User: A methionine on a strand of the target, a WYL domain-containing protein from Betaproteobacteria, lies where the CDR1 and CDR2 loops of a nanobody meet.

The target is MQVIKEAIKNKQTLMICYKGLPRIIEAHVYGANSAGQEFVRGYQIGGASCTDEVGWKLLDVRKIQAVTIIPDQHFAKPRQGYVRNDPAITTVYAQV

The starting nanobody is QVQLVESGGGLVQAGDSLRLSCAASGRIGSLTLVGWFRQALGKEREFVAVILWSSGITYYTDSVKGRFTISRDNAKNTVYLQMNSLKPEDTAVYYCAREDYRPNSSGYYTSVSWYWGQGTQVTVSS

Modelled complex:
Amino acid sequence: MQVIKEAIKNKQTLMICYKGLPRIIEAHVYGANSAGQEFVRGYQIGGASCTDEVGWKLLDVRKIQAVTIIPDQHFAKPRQGYVRNDPAITTVYAQV
Amino acid sequence: QVQLVESGGGLVQAGDSLRLSCAASGRIGSLTLVGWFRQALGKEREFVAVILWSSGITYYTDSVKGRFTISRDNAKNTVYLQMNSLKPEDTAVYYCAREDYRPNSSGYYTSVSWYWGQGTQVTVSS
Repeated sequence: MQVIKEAIKNKQTLMICYKGLPRIIEAHVYGANSAGQEFVRGYQIGGASCTDEVGWKLLDVRKIQAVTIIPDQHFAKPRQGYVRNDPAITTVYAQV
Repeated sequence: QVQLVESGGGLVQAGDSLRLSCAASGRIGSLTLVGWFRQALGKEREFVAVILWSSGITYYTDSVKGRFTISRDNAKNTVYLQMNSLKPEDTAVYYCAREDYRPNSSGYYTSVSWYWGQGTQVTVSS
């Protein structure tokens, strides 16, 4: 979780193993819903070799199996379509 | 045009080792995933291992962790899959795959292409 918070603060691109598949993610928000379940709102730019992997994802933190910051890989600005007041994440721990 | 050429497959006995190679033509950018997938007869293609070219970060599917090692040789544009302690369940056609990412005109990184090799057969007899 600390790695995700740092990546969000510094806009660093992540490699995440999620549901058993590697993914390249630009994490934008980490937080919890009203029930206290933790999520990451991120933009998946690739990985897993599936045709529908690109786009905005709501990642369940319980299903994240590994997280690594990709060295020297940043996103300069929030990905298009980013919404700061994400209704799925009512308590924000970090956001871009 | 990127081409991926696999080699190193064959018929072996359970417990044996094999090393697969995947030679890529063309330039490899700063953000590129290269990895291995496999497809057993009558089954869907499944993820085996991946390496992020520039950093060397790797991920493996659970069934191969501790037995398989993915690596790369930057000078030869080649990715290797070292397969130890092979099991009959590892029998499959193994495919090399590569996904390139590049910044677009707005500076956003995006997936620009996927490439697949033609595959190499690995058969593990009991």

How should I read this pair?

Advisor: That methionine is the target's Met15. Numbering is sequential along each chain, with no antibody scheme. Changed residues are the nanobody's, and the partners they touch are the target's. Every structure and binding outcome here is a prediction, with no measurement behind it.

User: The first candidate changes Ser55 to Ala in CDR2, against Pro71, and Val112 to Leu in CDR3, where there is no steady contact. What happens?

Advisor: It ranks better and becomes the incumbent, the design to beat. Ala55 still meets Pro71, and Leu112 finds no lasting partner. A methyl may suit proline's nonpolar ring, but either change could be responsible.

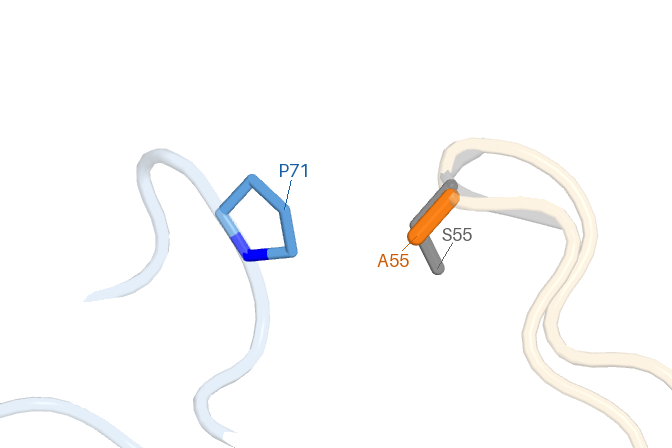
Ser55 to Ala beside Pro71, with old side chains gray, new ones orange and target residues blue. The close-ups each come from a single predicted structure, whose polar contacts are dashed; only those that persist from model to model count as bonds in the text.

User: CDR3's Glu99 hydrogen-bonds to the backbone of Gly47. What about Glu99 to Tyr?

Advisor: Predicted affinity falls sharply, so Glu99 stays. Tyrosine rests on Gly46 without that bond, suggesting that this glycine stretch favors a slender polar partner.

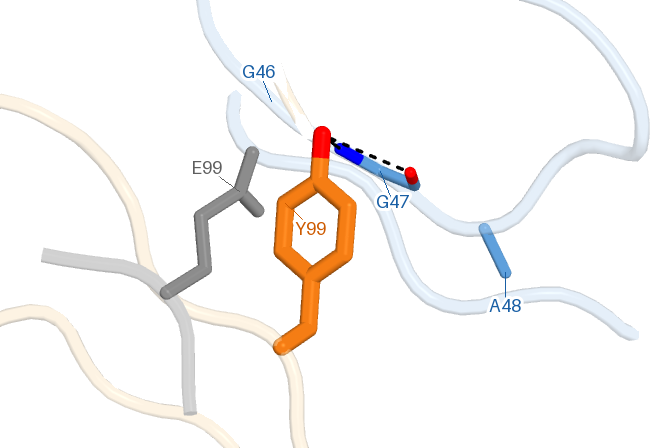
Glu99 to Tyr near Gly46, Gly47 and Ala48.

User: And Tyr108 to Gln? This CDR3 tyrosine lies against Lys77, Arg79 and Gln80, bonding to the backbone of Pro78 and Gln80.

Advisor: The ranking hardly moves, and the incumbent stands. Glutamine touches Lys77 and Arg79 without those hydrogen bonds, so they seem dispensable.

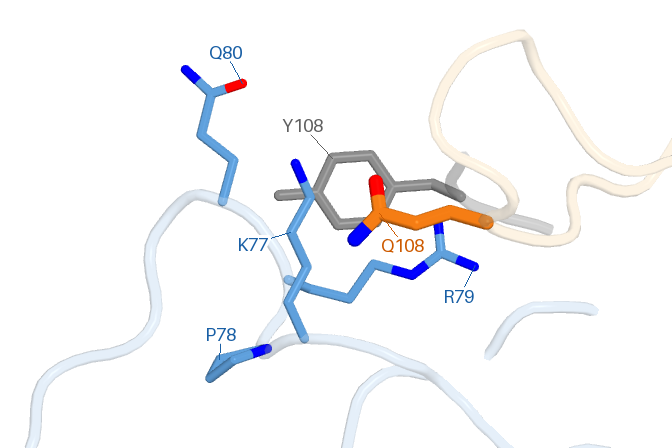
Tyr108 to Gln beside Lys77, Pro78, Arg79 and Gln80.

User: Tyr101, also in CDR3, covers Ile24, Ile45 and Gly46 and bonds to the Gly47 backbone. How does Tyr101 to Phe fare?

Advisor: It is predicted to bind more tightly and takes over as incumbent. The ring keeps its packing without the hydrogen bond, although the nanobody's Leu52 and Tyr59 lose Met15. Beside these isoleucines, a hydroxyl may cost more to strip of water than it repays.

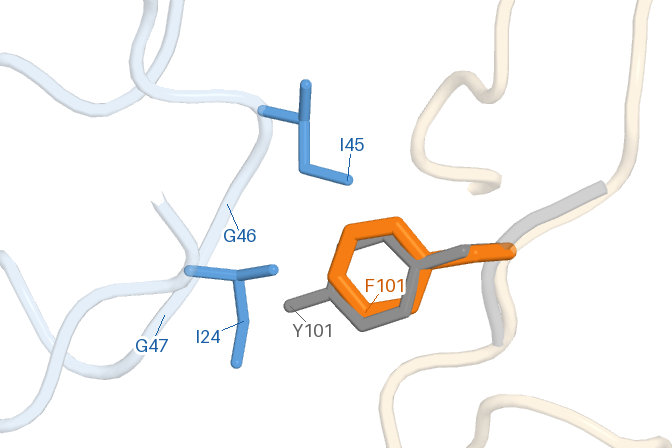
Tyr101 to Phe among Ile24, Ile45, Gly46 and Gly47.

User: Suppose we combine Ile57 to Leu, where CDR2 touches Met15 and Thr68, with Glu99 to Leu, at the bond to Gly47?

Advisor: That ranks far worse and is dropped. Leu57 keeps both partners, while Leu99 only grazes Gly46 and Gly47. The missing hydrogen bond is a plausible cause, as with Tyr99, though Leu57 may contribute.

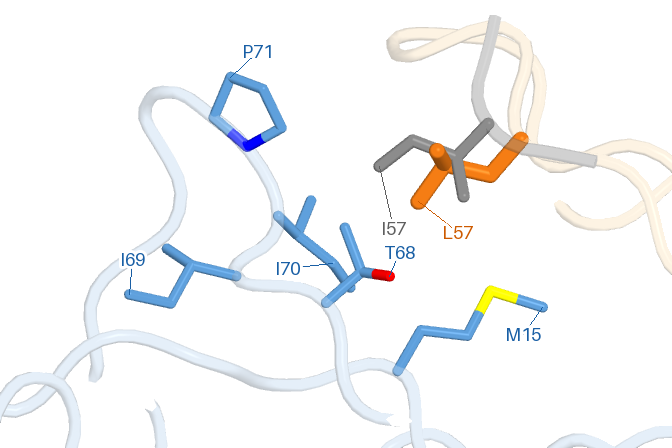
Ile57 to Leu near Met15, Thr68 and Ile70.

User: Val34 in CDR1 has no steady target contact. Does Val34 to Met matter?

Advisor: Yes, predicted affinity falls, so valine remains. Methionine finds no partner either, and the nanobody's Trp114 loses a bond to the Gly47 backbone. The effect is presumably indirect.

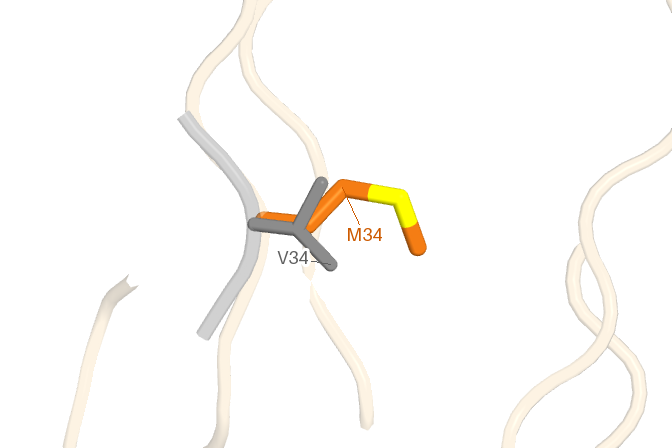
Val34 to Met, with no target residue close enough to draw.

User: Next comes Leu33 to Tyr, where CDR1 sits on Met15 and Ile24, with Phe101 to Met, over Ile24, Ile45 and Gly46.

Advisor: This candidate is predicted to bind much more weakly and is set aside. Met101 keeps the same partners. Tyr33 leaves Met15, touches Ile24 and Gly47, and bonds to the Pro22 backbone. It may fit poorly, but the changes cannot be separated.

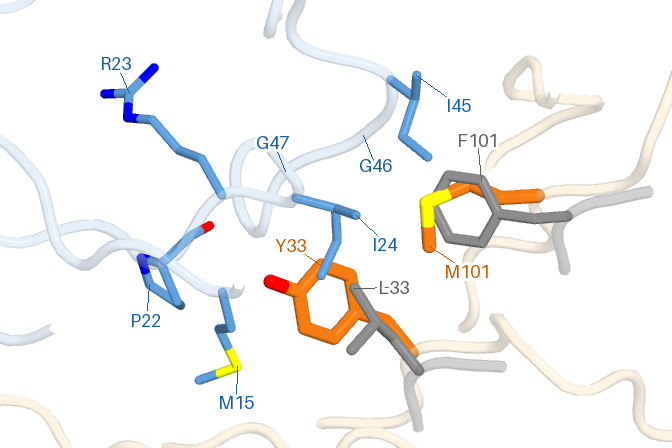
Leu33 to Tyr and Phe101 to Met around Met15, Pro22, Ile24 and Ile45.

User: What of Ser106 to Asn with Tyr108 to Ser? In CDR3, Ser106 bonds to Lys77 through its own backbone, while Tyr108 contacts the Lys77 to Gln80 stretch.

Advisor: The pair ranks worse and is not kept. Asn106 makes a backbone-to-backbone bond with Ala76 and touches Lys77, while Ser108 bonds to Glu26 and touches Phe75. These new contacts apparently fail to replace the old arrangement.

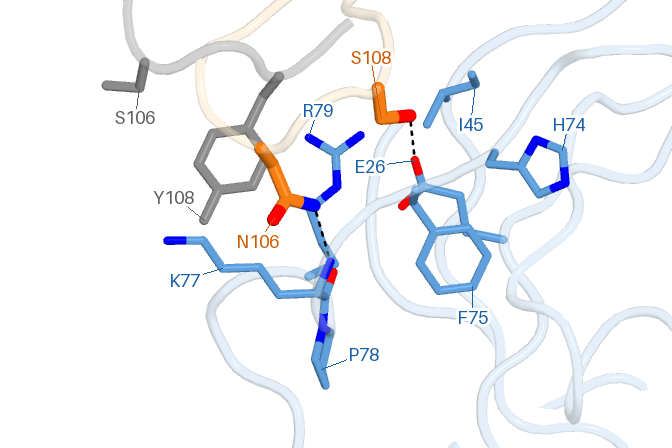
Tyr108 to Ser and Ser106 to Asn near Glu26, Phe75 and Lys77, with the old binder laid onto the new pose.

User: Now take Leu52 to Tyr, Ile57 to Tyr and Ser106 to Asn. CDR2's Leu52 touches Ile70, Ile57 touches Met15 and Thr68, and Ser106 bonds to Lys77.

Advisor: The incumbent stays, as this ranks far worse. No reliable binding arrangement emerges, so contacts cannot explain it. Crowding by the large rings is only a guess.

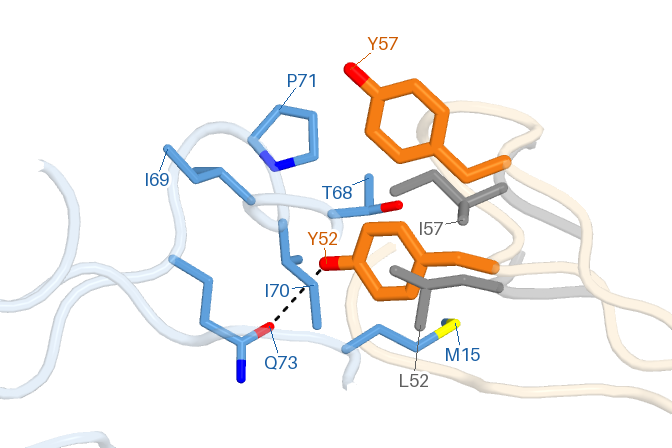
Ile57 to Tyr and Leu52 to Tyr near Met15, Thr68 and Ile70.

User: How about Phe101 to Tyr, on Ile24, Ile45 and Gly46, plus Tyr108 to Arg, along Lys77 to Gln80?

Advisor: Predicted affinity falls, and neither is adopted. The nanobody shifts, Tyr101 retains only Ile45, and Arg108 has no stable partner. The restored hydroxyl could be at fault, as could repulsion from the target's Lys77 and Arg79.

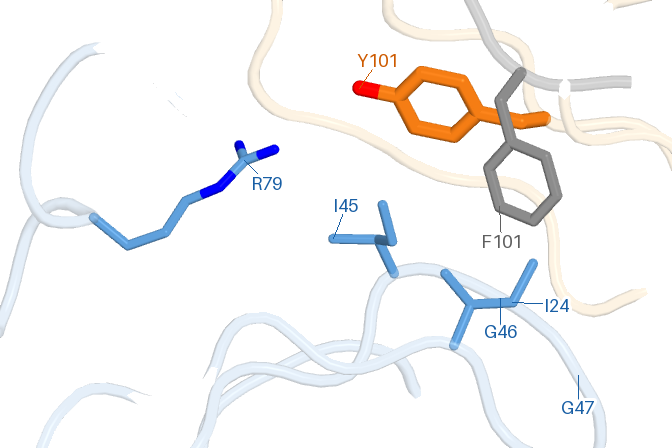
Phe101 to Tyr near Ile24, Ile45 and Gly46.

User: Another candidate pairs Leu33 to Gly, at Met15 and Ile24, with Thr110 to Asn, where CDR3 just brushes Arg79.

Advisor: It ranks far worse and goes no further. Asn110 gains a hydrogen bond to Arg79, but Gly33 loses leucine's contacts. Uncovering that hydrophobic patch probably outweighs the bond, though neither change is tested alone.

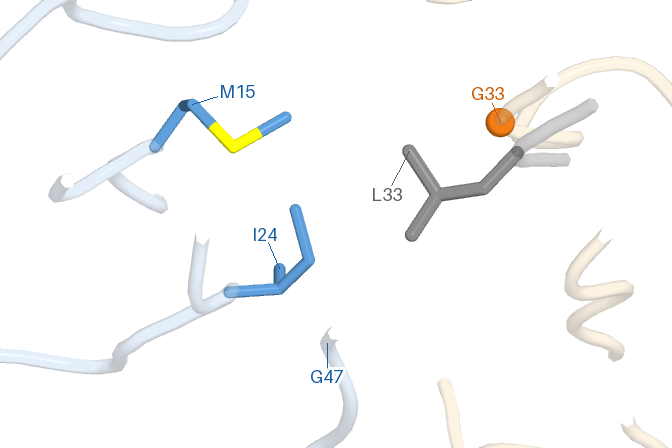
Leu33 to Gly beside Met15, Ile24 and Gly47.

User: What about Leu33 to Ile, Ile57 to Val and Tyr108 to Phe? The originals touch, respectively, Met15 and Ile24, Met15 and Thr68, and Lys77 to Gln80.

Advisor: Conservative as they look, predicted affinity falls steeply, and all are discarded. Ile33 keeps its partners, Val57 loses Met15, and Phe108 meets Lys77, Pro78 and Arg79 without hydrogen bonding. Exact shape around the target's Met15 may matter, but no single culprit is identifiable.

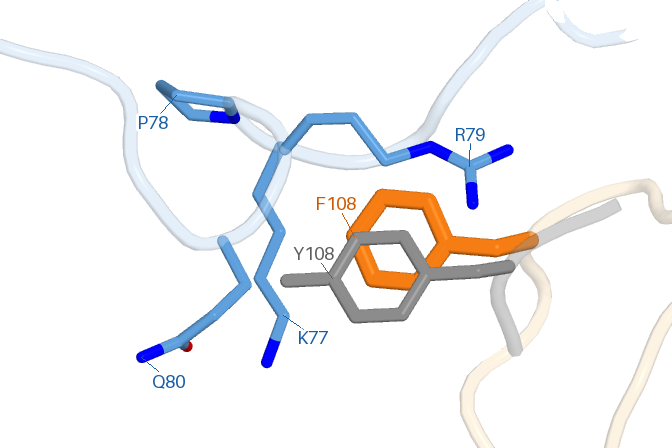
Tyr108 to Phe beside Lys77, Pro78, Arg79 and Gln80.

User: CDR1's Leu31 leans on Ile70 and Gln73, and Ala55 on Pro71. What do Leu31 to Asn and Ala55 to Asn do together?

Advisor: Binding is predicted to be much weaker, leaving the incumbent in place. Asn31 bonds to Gln73 but loses Ile70, and Asn55 only skims Thr68, Ile69 and Pro71. Amides probably cover this largely nonpolar edge poorly.

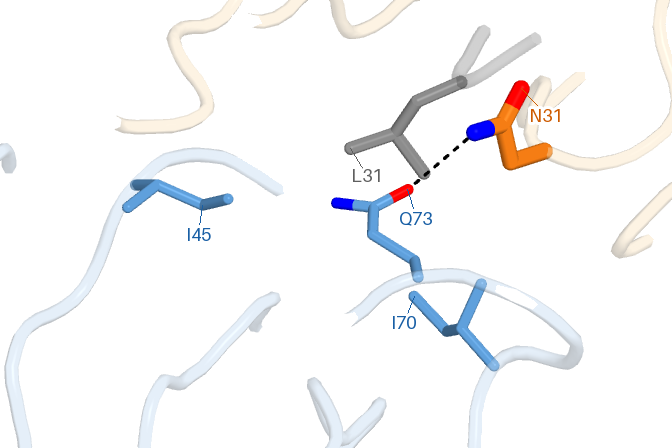
Leu31 to Asn near Ile45, Ile70 and Gln73.

User: And Tyr109 to Met? This CDR3 ring touches Gln73, while its backbone bonds to Arg79.

Advisor: Predicted affinity is about level, so tyrosine stays. Methionine touches Ile45 instead and preserves the backbone bond, which needs no particular side chain.

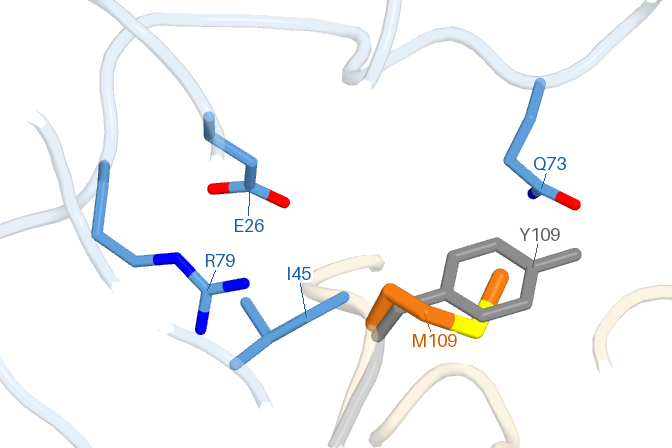
Tyr109 to Met among Glu26, Ile45, Gln73 and Arg79.

User: Consider Glu99 to Gln, Phe101 to Ile and Tyr108 to Gln. The old residues bond to Gly47, cover Ile24, Ile45 and Gly46, and line Lys77 to Gln80, respectively.

Advisor: This ranks better and is the new incumbent. Gln99 keeps the backbone bond and also packs against Gly46 and Gly47, Ile101 holds the same patch, and Gln108 scarcely reaches Gln80. The nanobody's Leu52 and Tyr59 regain Met15. Keeping the bond while shedding a charge may help, but credit belongs to the combination.

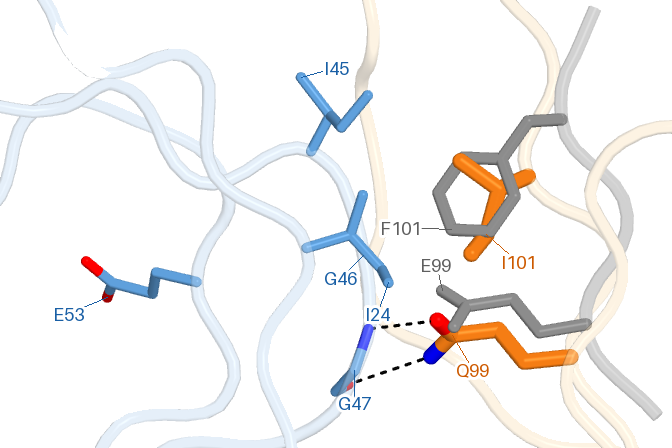
Phe101 to Ile and Glu99 to Gln near Ile24, Ile45, Gly46 and Gly47.

User: Trp114 in CDR3 rests on Gly47. Where does Trp114 to Tyr land?

Advisor: It ranks worse, so tryptophan is retained. Tyrosine still touches Gly47, leaving the contacts uninformative. Perhaps the broader ring covers exposed backbone better.

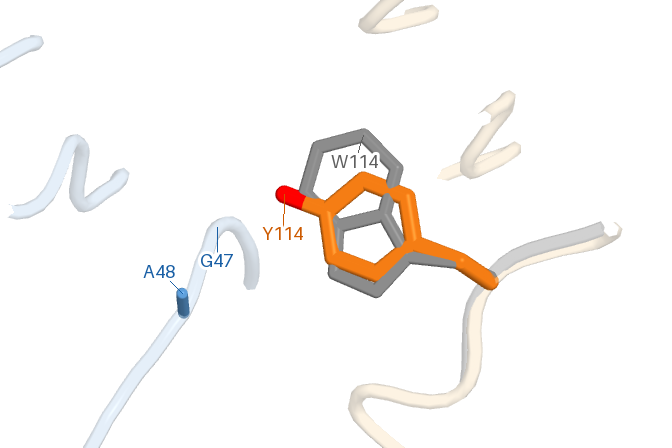
Trp114 to Tyr beside Gly47 and Ala48.

User: Tyr109 now touches Ile45, Val54 and Arg79. What follows from Tyr109 to Arg?

Advisor: The ranking is essentially unchanged, and so is the incumbent. Arginine has no steady contact, but the nanobody's Pro103 and Leu112 gain backbone bonds to Arg79 and Asp52, respectively, which may compensate.

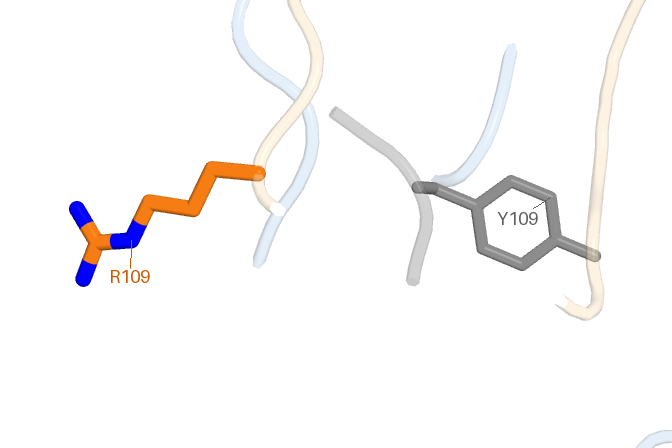
Tyr109 to Arg, with the old binder laid onto the new pose and no target residue close enough to draw.

User: What about Leu33 to Tyr, Tyr59 to Leu and Ile101 to Tyr? Leu33 touches Met15 and Ile24, and Ile101 covers Ile24, Ile45 and Gly46. CDR2's Tyr59 spans Met15, Ile16, Cys17, Pro22 and Ala66, bonding to Thr68 and the Met15 backbone.

Advisor: Predicted affinity falls a long way, and the incumbent holds. Tyr33 adds Gly47 and Tyr101 bonds to Gln73, but Leu59 loses Ala66 and the hydrogen bonds. That loss may hurt, though both new tyrosines also appear in earlier losing candidates.

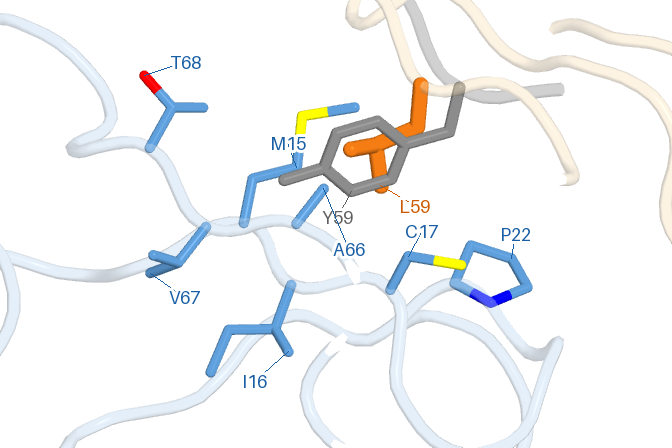
Tyr59 to Leu near Met15, Cys17, Pro22, Ala66 and Thr68.

User: Which design is best overall, and what does this target want?

Advisor: The best carries Ser55 to Ala, Glu99 to Gln, Tyr101 to Ile, Tyr108 to Gln and Val112 to Leu. It ranks far better than the start, with a confidently predicted interface.

Its sequence is QVQLVESGGGLVQAGDSLRLSCAASGRIGSLTLVGWFRQALGKEREFVAVILWSAGITYYTDSVKGRFTISRDNAKNTVYLQMNSLKPEDTAVYYCARQDIRPNSSGQYTSLSWYWGQGTQVTVSS

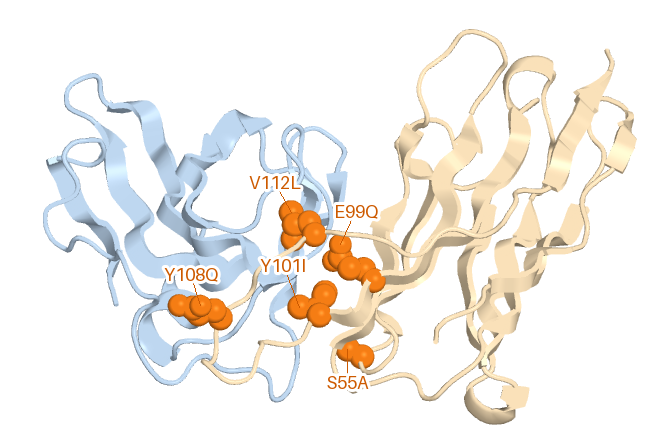
The final complex, with the target pale blue, the nanobody pale orange and changed side chains as orange spheres.

The predictions favor nonpolar cover for the target's Met15, Ile24, Ile70 and Pro71, supplied by the nanobody's Leu31, Leu33, Leu52, Ala55 and Ile57, with Tyr59 adding packing and hydrogen bonds. Most evidence there comes from combined changes.

Along the target's Ile45 to Gly47, they favor a hydrophobic side chain without a hydroxyl at nanobody position 101, a slender backbone-bonding one at 99, and tryptophan at 114. The nanobody's Leu112 ends up against the target's Gln44, Gly46 and Asp52 to Val54. Nanobody position 109 is tolerant, and 108 accepts glutamine.

The predictions argue against replacing the nanobody's Leu33, lengthening its Val34, losing the bond from position 99, or trading hydrophobic packing for an extra hydrogen bond.